The target was a PadR family transcriptional regulator from a Candidatus Bathyarchaeota archaeon. Its site centred on a loop, E29 to W32, flanked by helical residues including L27, D28, R35 and R39, and extended across strands bearing E67, N69, I71 to E73, V80 and N82. All structures and binding effects described here were computed, and none was measured.

Target sequence: MSENTHSELRRRFVRSFLDLIVLRMLLDEPLWGYRIMSRMMEAYGIKVGPPVIYPLLESLESEGLLECNEIYEGKRKRKVYNTTPLGVEKIKQFADVLGEFSGSV

The binder was a nanobody, numbered here sequentially along its chain.

Starting sequence: EVQLVESGGGLVQPGGSLRLSCAASGRPISRYTMGWFRQAPGQEREFVALIYTVGGDPDYSDSAKGRFTISRDNAKNTVYLQMNSLKPEDTGVYFCAAFGRLGSPRIYWGQGTQVTVSS

Co-folded model of the target and the binder:
Amino acid sequence: MSENTHSELRRRFVRSFLDLIVLRMLLDEPLWGYRIMSRMMEAYGIKVGPPVIYPLLESLESEGLLECNEIYEGKRKRKVYNTTPLGVEKIKQFADVLGEFSGSV
Amino acid sequence: EVQLVESGGGLVQPGGSLRLSCAASGRPISRYTMGWFRQAPGQEREFVALIYTVGGDPDYSDSAKGRFTISRDNAKNTVYLQMNSLKPEDTGVYFCAAFGRLGSPRIYWGQGTQVTVSS
Repeated sequence: MSENTHSELRRRFVRSFLDLIVLRMLLDEPLWGYRIMSRMMEAYGIKVGPPVIYPLLESLESEGLLECNEIYEGKRKRKVYNTTPLGVEKIKQFADVLGEFSGSV
Repeated sequence: EVQLVESGGGLVQPGGSLRLSCAASGRPISRYTMGWFRQAPGQEREFVALIYTVGGDPDYSDSAKGRFTISRDNAKNTVYLQMNSLKPEDTGVYFCAAFGRLGSPRIYWGQGTQVTVSS
């Protein structure tokens, strides 16, 4: 299998399950938005910008899958996100589904 | 629960340096994003620096960039803040923080150490 095929499949996988990938990342360590974007590039080679990440974070927070701490820098507030127990449950369901597919391959 | 104790604060002249230490107990800091915050009288506790558990450079506030360095020694369960080129605006109580995960988000705070920069 060529290196290009493996990289392409990885990008498709990550983009298809971006919400779950972000939930998993934020389970390991609380991060703010721009650090999440840089970690996506570092870990997966995926460039994800603010128009994608911030609506996703808002959606996951509204669903109770993420929560945040607000911190100050001067007068500016910033949000540091982490995955909730409900988010962990969704990750576990996803892992179960992946296990079914990997066991048959 | 993680418990945090800051030390190293004091009185220093403008342009001077201080090294703050944050000794942790109860839990290993290797599993926490750690940070330094500061608070001047009548103001909100504000971000100074964060250091992550894995990969990537530390984050600094605009006022700290180029002058302050956060570091950690997981073996000593200790976080440091090296502060150089200190200014009167840096005066305040400096707090160590450990960012908790899960459910009821919690930042664990130390008691603080006073830094005073004046001539």

In the starting model, the binder's CDR2 lay against the target's loop and arginines, CDR3 reached L27, D28, E67 and N69, and framework residues met W32 and the stretch from I71 to G74. Each variant was built on and compared with the best design so far, called the template.

Consider the variant carrying G56S and D57S in CDR2 and P105E in CDR3. It was predicted to bind far worse and had no reliable docked structure. In the template, G56 grazed the target's R35, the backbone of D57 hydrogen-bonded to that arginine, and P105 rested on the target's E67. The edits removed an acid near arginines and placed another near a glutamate. Both changes could have been unfavorable, but their effects were not separated.

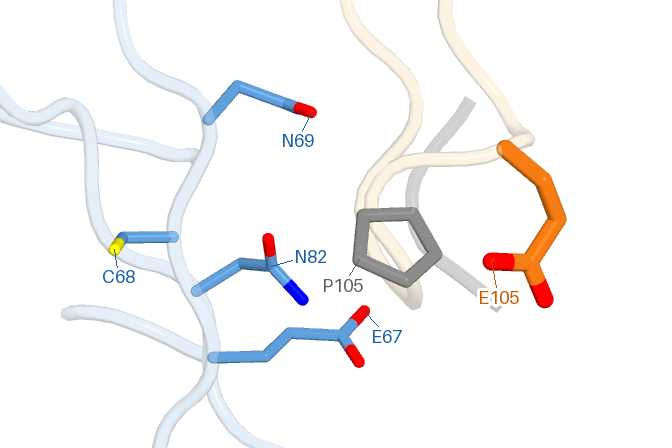
P105E near the target's E67, N69 and N82, with the old side chain in gray, the new one in orange and target residues in blue. Each close-up shows one of several predicted models, with close polar atoms joined by dashes; only those that persist from model to model count as bonds in the text.

When Y52H in CDR2 was made with F99L and I107D in CDR3, predicted binding was far worse, and the binder could not be placed with confidence. Y52 had packed against the target's E29, L31 and R35 and hydrogen-bonded to W32. F99 had brushed the target's P30 and V80, and I107 had leaned on N69. Shrinking two aromatic side chains and charging an aliphatic one plausibly removed too much packing surface.

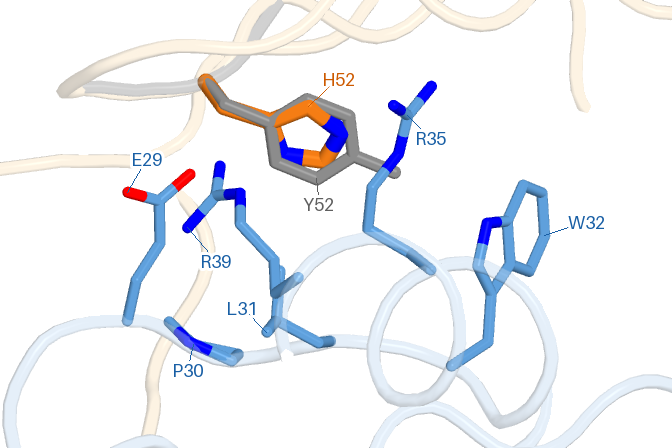
Y52H laid onto the template's pose, with the target's E29 to W32, R35 and R39.

What P58Y in CDR2 did to predicted binding was improve it, and this variant became the template. The proline had only skimmed the target's R35, whereas Y58 hydrogen-bonded to it through the backbone. The binder's D57 gave up its own backbone bond to R35 and gained a salt bridge with the target's R39. Since the tyrosine ring made no evident contact, the benefit probably came from releasing the backbone from proline's constraint.

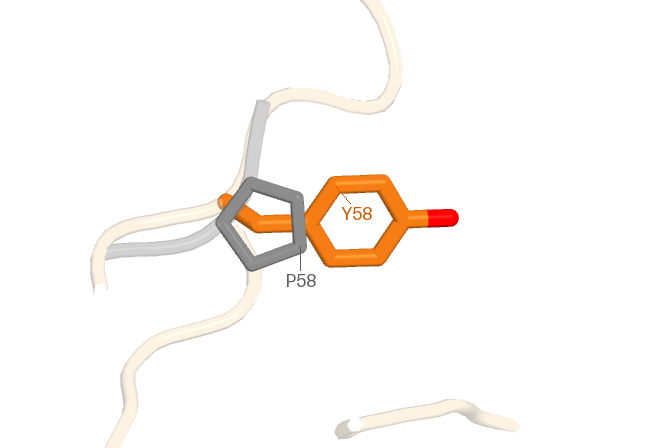
P58Y, with no target residue close enough to be drawn.

The combination of Y52S in CDR2 with F99W and L102F in CDR3 appeared highly unfavorable to predicted binding, leaving no dependable model of the complex. In this template, Y52 packed against the target's E29 and L31, F99 sat on P30 and V80, and L102 lay loosely near E67 and N82 to P85. Serine could have left a gap while the larger rings crowded CDR3.

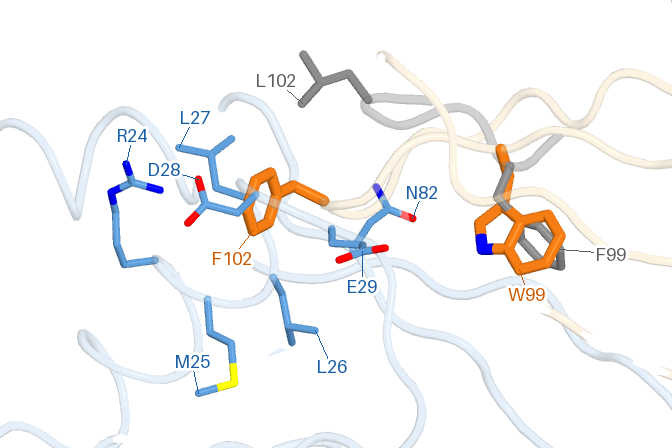
L102F and F99W laid onto the template's pose, with the target's R24 to E29 and N82.

The likely effect of Y52F alone was much weaker predicted binding, with no convincing bound arrangement. Phenylalanine kept the ring that had packed against the target's E29 and L31 and lacked only the hydroxyl. That group was therefore inferred to matter, perhaps through the hydrogen bond to the target's W32 seen in the starting model, although this template did not show that bond.

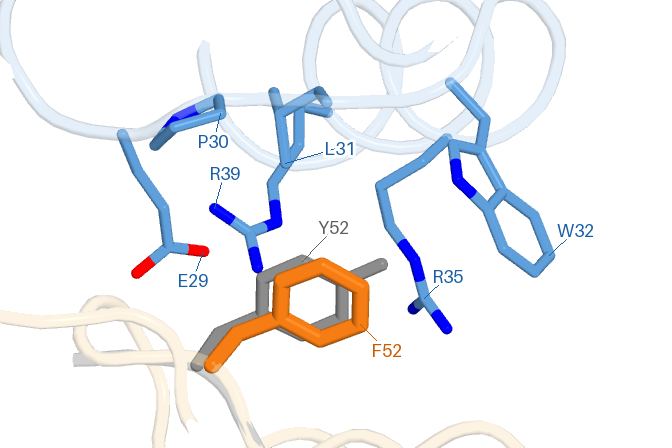
Y52F among the target's E29 to W32, R35 and R39.

Given Y58T, the binder was expected to bind about as well as the template, which was kept. Threonine made the same backbone hydrogen bond to the target's R35, and the binder's P105 gained a backbone bond to the target's N69. The equivalence of such different side chains supported the view that position 58 worked through its main chain.

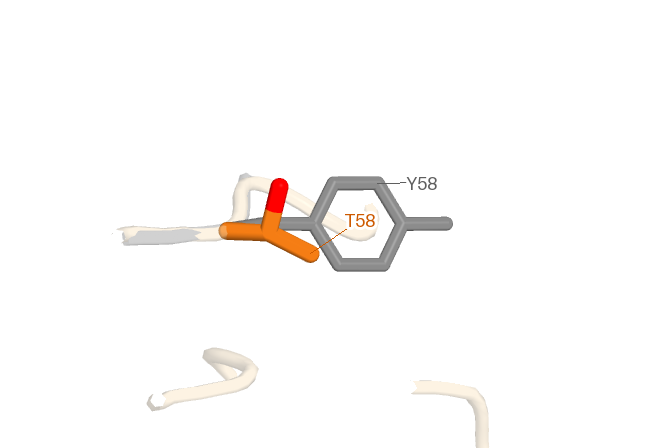
Y58T, with no target residue near enough to be shown.

Consider next T33R in CDR1, L50F in CDR2 and I107P in CDR3. Together they greatly harmed predicted binding, and docking became uncertain. The original residues had packed against the target's P30, W32 and N69, respectively. Arginine and phenylalanine may have been too bulky beside the target's loop, and proline may have distorted the base of CDR3.

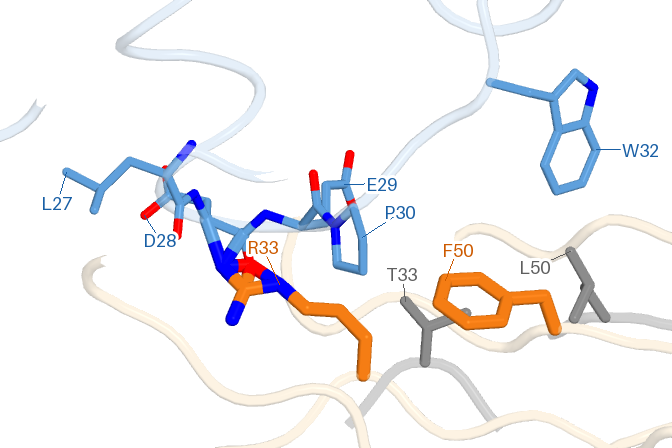
T33R and L50F beside the target's L27 to P30 and W32.

When T33S was made alone, the binder was predicted to bind worse. Threonine had packed against the target's P30, while serine, one methyl group smaller, hydrogen-bonded to E29 instead. The binder's Y52 regained its bond to the target's W32, but D59 stopped packing against that tryptophan. The added hydrogen bonds apparently did not repay the lost packing.

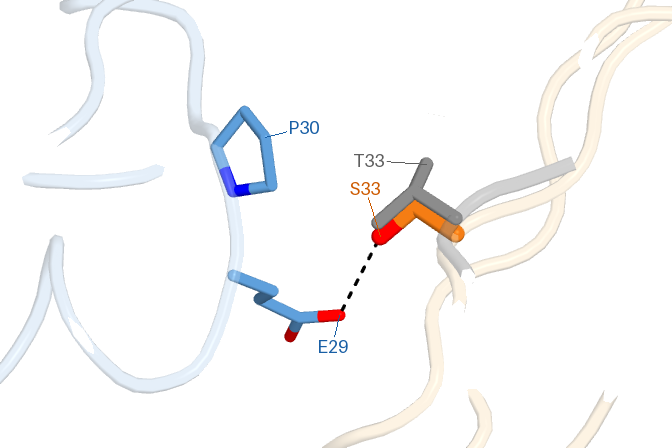
T33S next to the target's E29 and P30.

What T33I, D59E and I107V together did to computed binding was reduce it sharply, leaving no trustworthy complex. T33 and I107 had touched the target's P30 and N69. D59, in CDR2, had packed against and hydrogen-bonded to the target's W32 while forming a salt bridge with R35. Glutamate preserved the charge, but its extra methylene could have spoiled this geometry. The other two edits might equally have contributed.

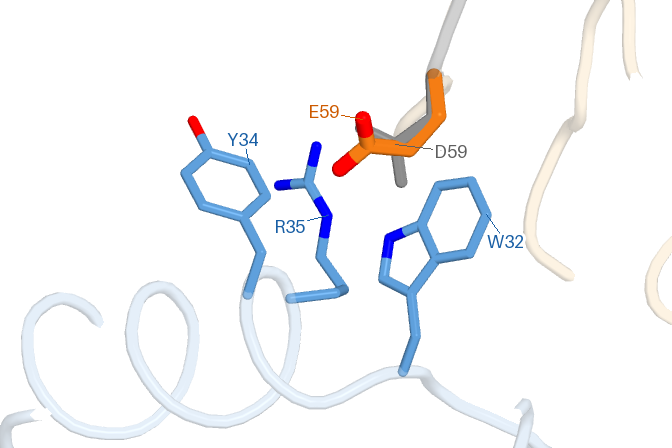
D59E laid onto the template's pose, with the target's W32, Y34 and R35.

Placed in the template, Y52E, Y58F and I107L seemed very unfavorable to modelled binding, and no reliable docking emerged. Y58 had used only its backbone to bind the target's R35, and leucine resembled the isoleucine that had touched N69. Suspicion thus fell mainly on Y52E, which replaced a ring packed against the target's E29 and L31 with a charge likely to repel E29.

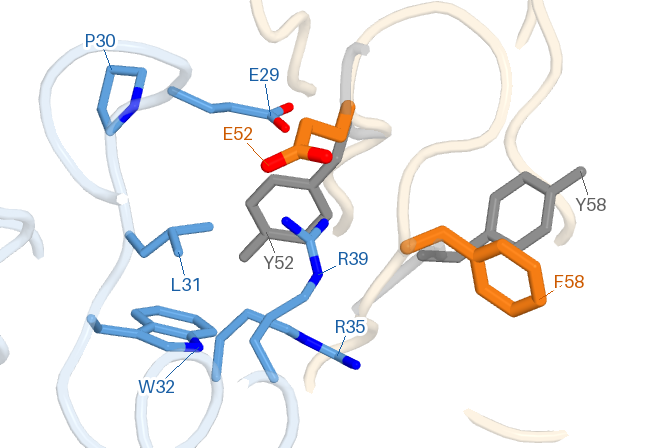
Y52E and Y58F laid onto the template's pose, with the target's E29 to W32, R35 and R39.

The likely effect of F99P was far weaker computed binding, with the binder's position left in doubt. The phenylalanine had spanned the target's P30 and V80, a nonpolar patch suited to an aromatic ring. Proline presumably could not cover it and may also have bent the start of CDR3.

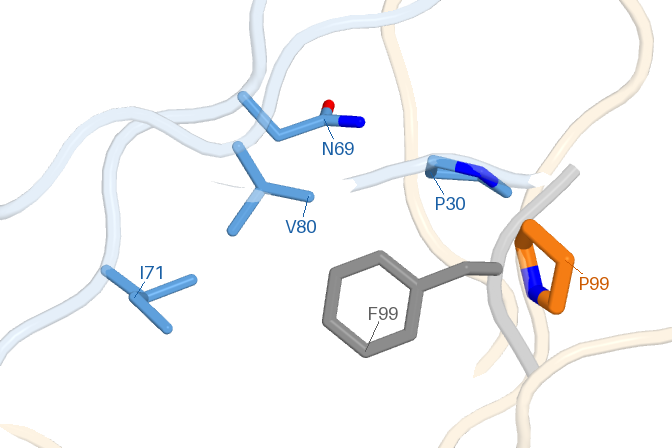
F99P laid onto the template's pose, with the target's P30, N69, I71 and V80.

Given T33V, V54I and L102G, one edit in each CDR, the binder was expected to bind better, and the variant became the template. Valine, a nonpolar counterpart of threonine, kept the contact with the target's P30 and added packing against E29. I54 retained the packing and backbone hydrogen bonds with the target's E29 and R39 and also reached D28. Glycine gave up some of L102's glancing contacts, and the binder's Y52 again hydrogen-bonded to the target's W32. Closer packing around E29 was a plausible cause, although no edit could be credited alone.

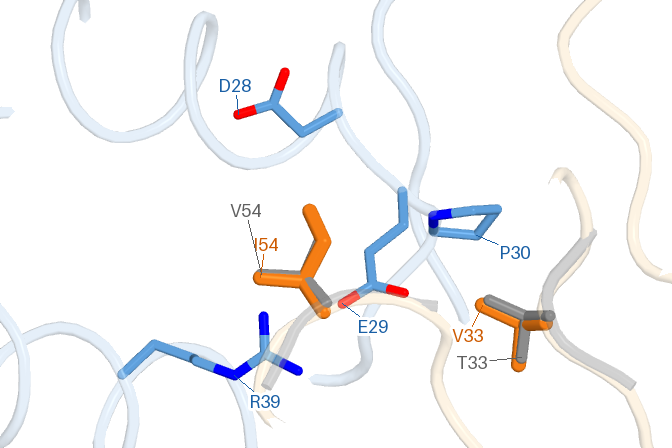
V54I and T33V around the target's D28, E29, P30 and R39.

Consider the CDR3 edits G102L, G103N and P105A. They helped predicted binding and were carried forward as the new template. G102 had only grazed the target's E67 and N82, but the restored leucine packed against L27, a natural hydrophobic partner. N103 brushed the target's P85, where glycine had brushed E67, and A105 lightly met E67, N69 and N82, where proline had lacked a steady contact. The binder's framework residues S61 and D62 lost their packing and backbone bond, respectively, with the target's E73. Because L102 had missed L27 in the preceding leucine-bearing template, its new neighbors may have helped to position it.

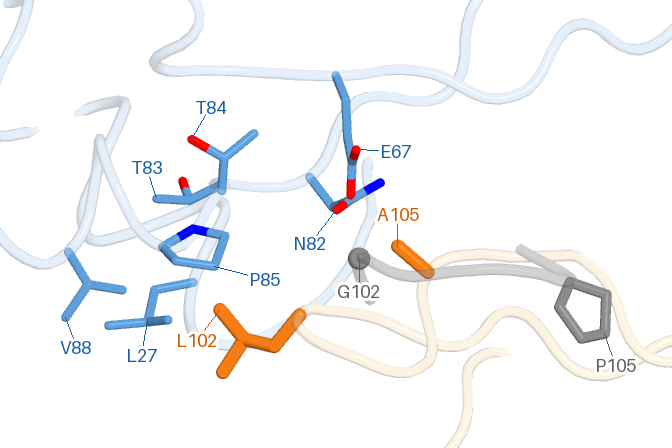
G102L and P105A near the target's L27, E67, N82 to P85 and V88.

When Y52N, D57N and I107L were made, predicted binding was far worse and no credible complex was obtained. Asparagine was probably too short to reproduce Y52's contacts with the target's E29, L31, W32 and R35. D57N removed the charge behind salt bridges to the target's R35 and R39, though also a possible repulsion from E42. I107L reshaped the side chain resting on the target's N69. The loss could not be divided among them.

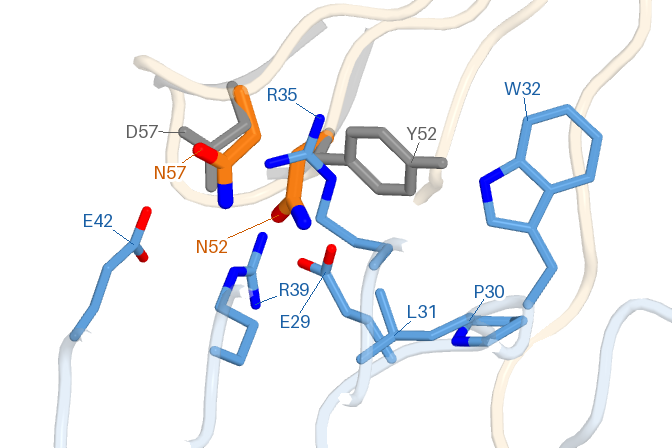
D57N and Y52N laid onto the template's pose, with the target's E29 to W32, R35, R39 and E42.

What R101I in CDR3 did to predicted binding was reduce it greatly. Arginine had hydrogen-bonded to the backbone of the target's L27 and packed along D28 and P30, whereas isoleucine only skimmed L27 and D28. The binder's L50 and I54 also lost packing against the target's W32 and R39, although S61 and D62 recovered their contacts with E73. This acidic edge seemed to require a long side chain able to donate a hydrogen bond.

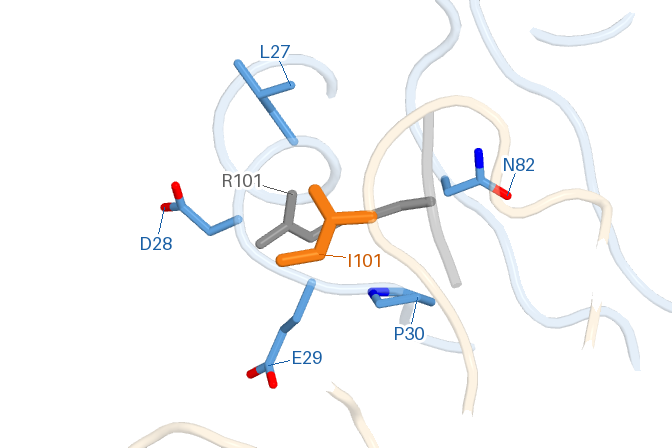
R101I beside the target's L27 to P30 and N82.

R101K, placed in the template, seemed inconsequential for predicted binding and was not retained. Lysine still packed along the target's D28 and P30 and moved the hydrogen bond to the backbone of D28, while the binder's L102 lost its packing against L27. Length and a positive tip thus appeared more important than arginine itself.

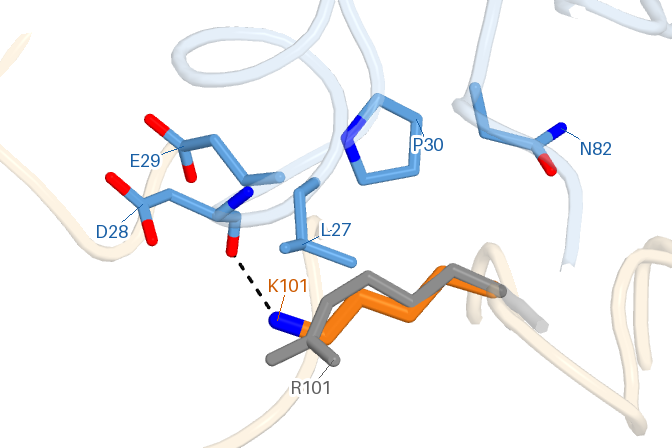
R101K beside the target's L27 to P30 and N82.

The likely effect of G100F, N103Q and A105E in CDR3 was much weaker predicted binding. Like glycine, F100 merely grazed the target's P30, and Q103 lost asparagine's faint contact with P85. E105 lay near the target's E67 and N69, where its charge may have been unwelcome. The binder's F99 and R101 both stopped packing against P30, although S61 and D62 regained their contacts with the target's E73. The added bulk may have displaced CDR3.

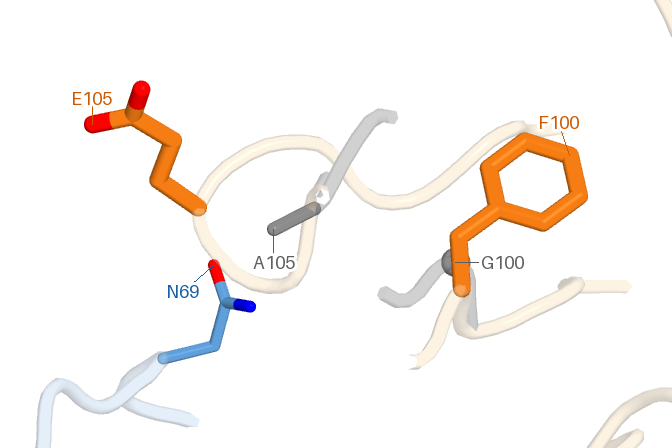
A105E and G100F near the target's N69, with the old binder laid onto the new pose.

Given the reversion I54V, the binder was expected to bind essentially no differently, and the template kept isoleucine. Valine preserved the packing and backbone bonds with the target's E29 and R39, losing only the contact with D28. That contact seemed dispensable, suggesting that the earlier gain had owed more to T33V or L102G than to V54I.

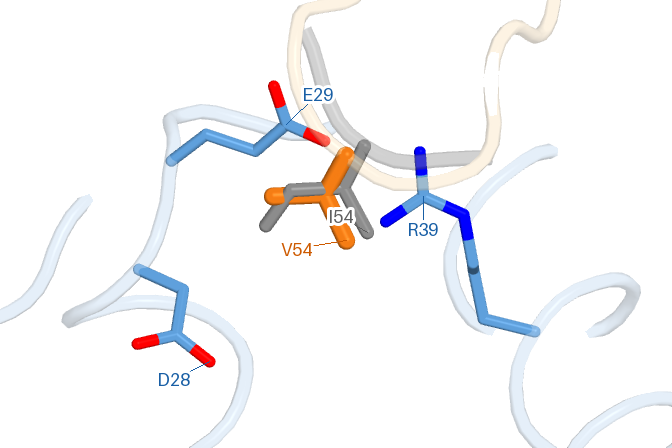
I54V with the target's D28, E29 and R39.

Consider Y52Q. It severely harmed predicted binding and gave no dependable bound structure. Glutamine could form hydrogen bonds but lacked the ring that had packed against the target's E29, L31 and R35 while presenting a hydroxyl to W32. Taken with Y52F, this implied that both ring and hydroxyl were needed.

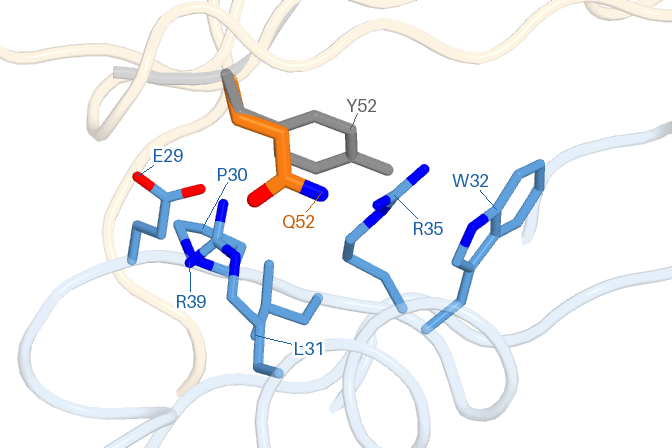
Y52Q laid onto the template's pose, with the target's E29 to W32, R35 and R39.

The best design overall was the template established by G102L, G103N and P105A. It differed from the start by T33V, V54I, P58Y, G103N and P105A, had a confidently modelled interface, and was predicted to bind far better.

Final sequence: EVQLVESGGGLVQPGGSLRLSCAASGRPISRYVMGWFRQAPGQEREFVALIYTIGGDYDYSDSAKGRFTISRDNAKNTVYLQMNSLKPEDTGVYFCAAFGRLNSARIYWGQGTQVTVSS

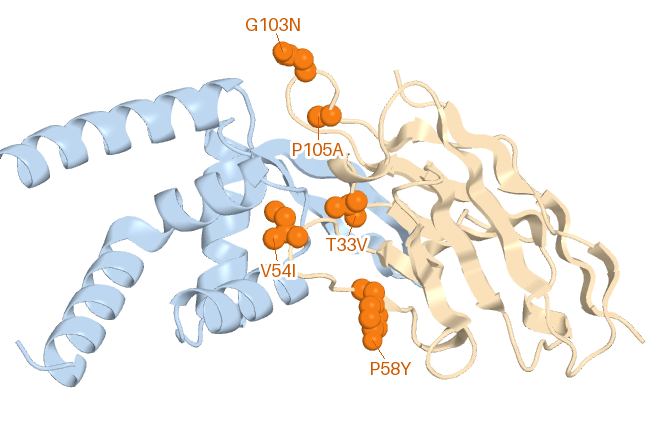
The whole final complex, with the target in pale blue, the binder in pale orange and side chains that differ from the start as orange spheres.

Against this target, the predictions favored a binder that enclosed the loop from E29 to W32. They called for tyrosine at binder position 52, phenylalanine at 99 over the target's P30, I71 and V80, and arginine or lysine at 101 beside D28. A small branched residue suited position 33, with valine in the best design. Positions 54 and 58 bonded through their backbones, accepting valine or isoleucine at 54 and tyrosine or threonine at 58. The best design also kept D57 and D59 against the target's arginines, L50 on W32, L102 on L27, I107 on N69 and framework contacts along I71 to G74, although none of these was tested alone.

The predictions disfavored every tested replacement of the binder's Y52, as well as serine at 33, proline at 58 or 99, and isoleucine at 101. Less certainly, since these edits occurred only in combinations, they argued against altering the CDR2 aspartates, adding bulk at 99 or 100, and placing an acid at 105 near the target's E67.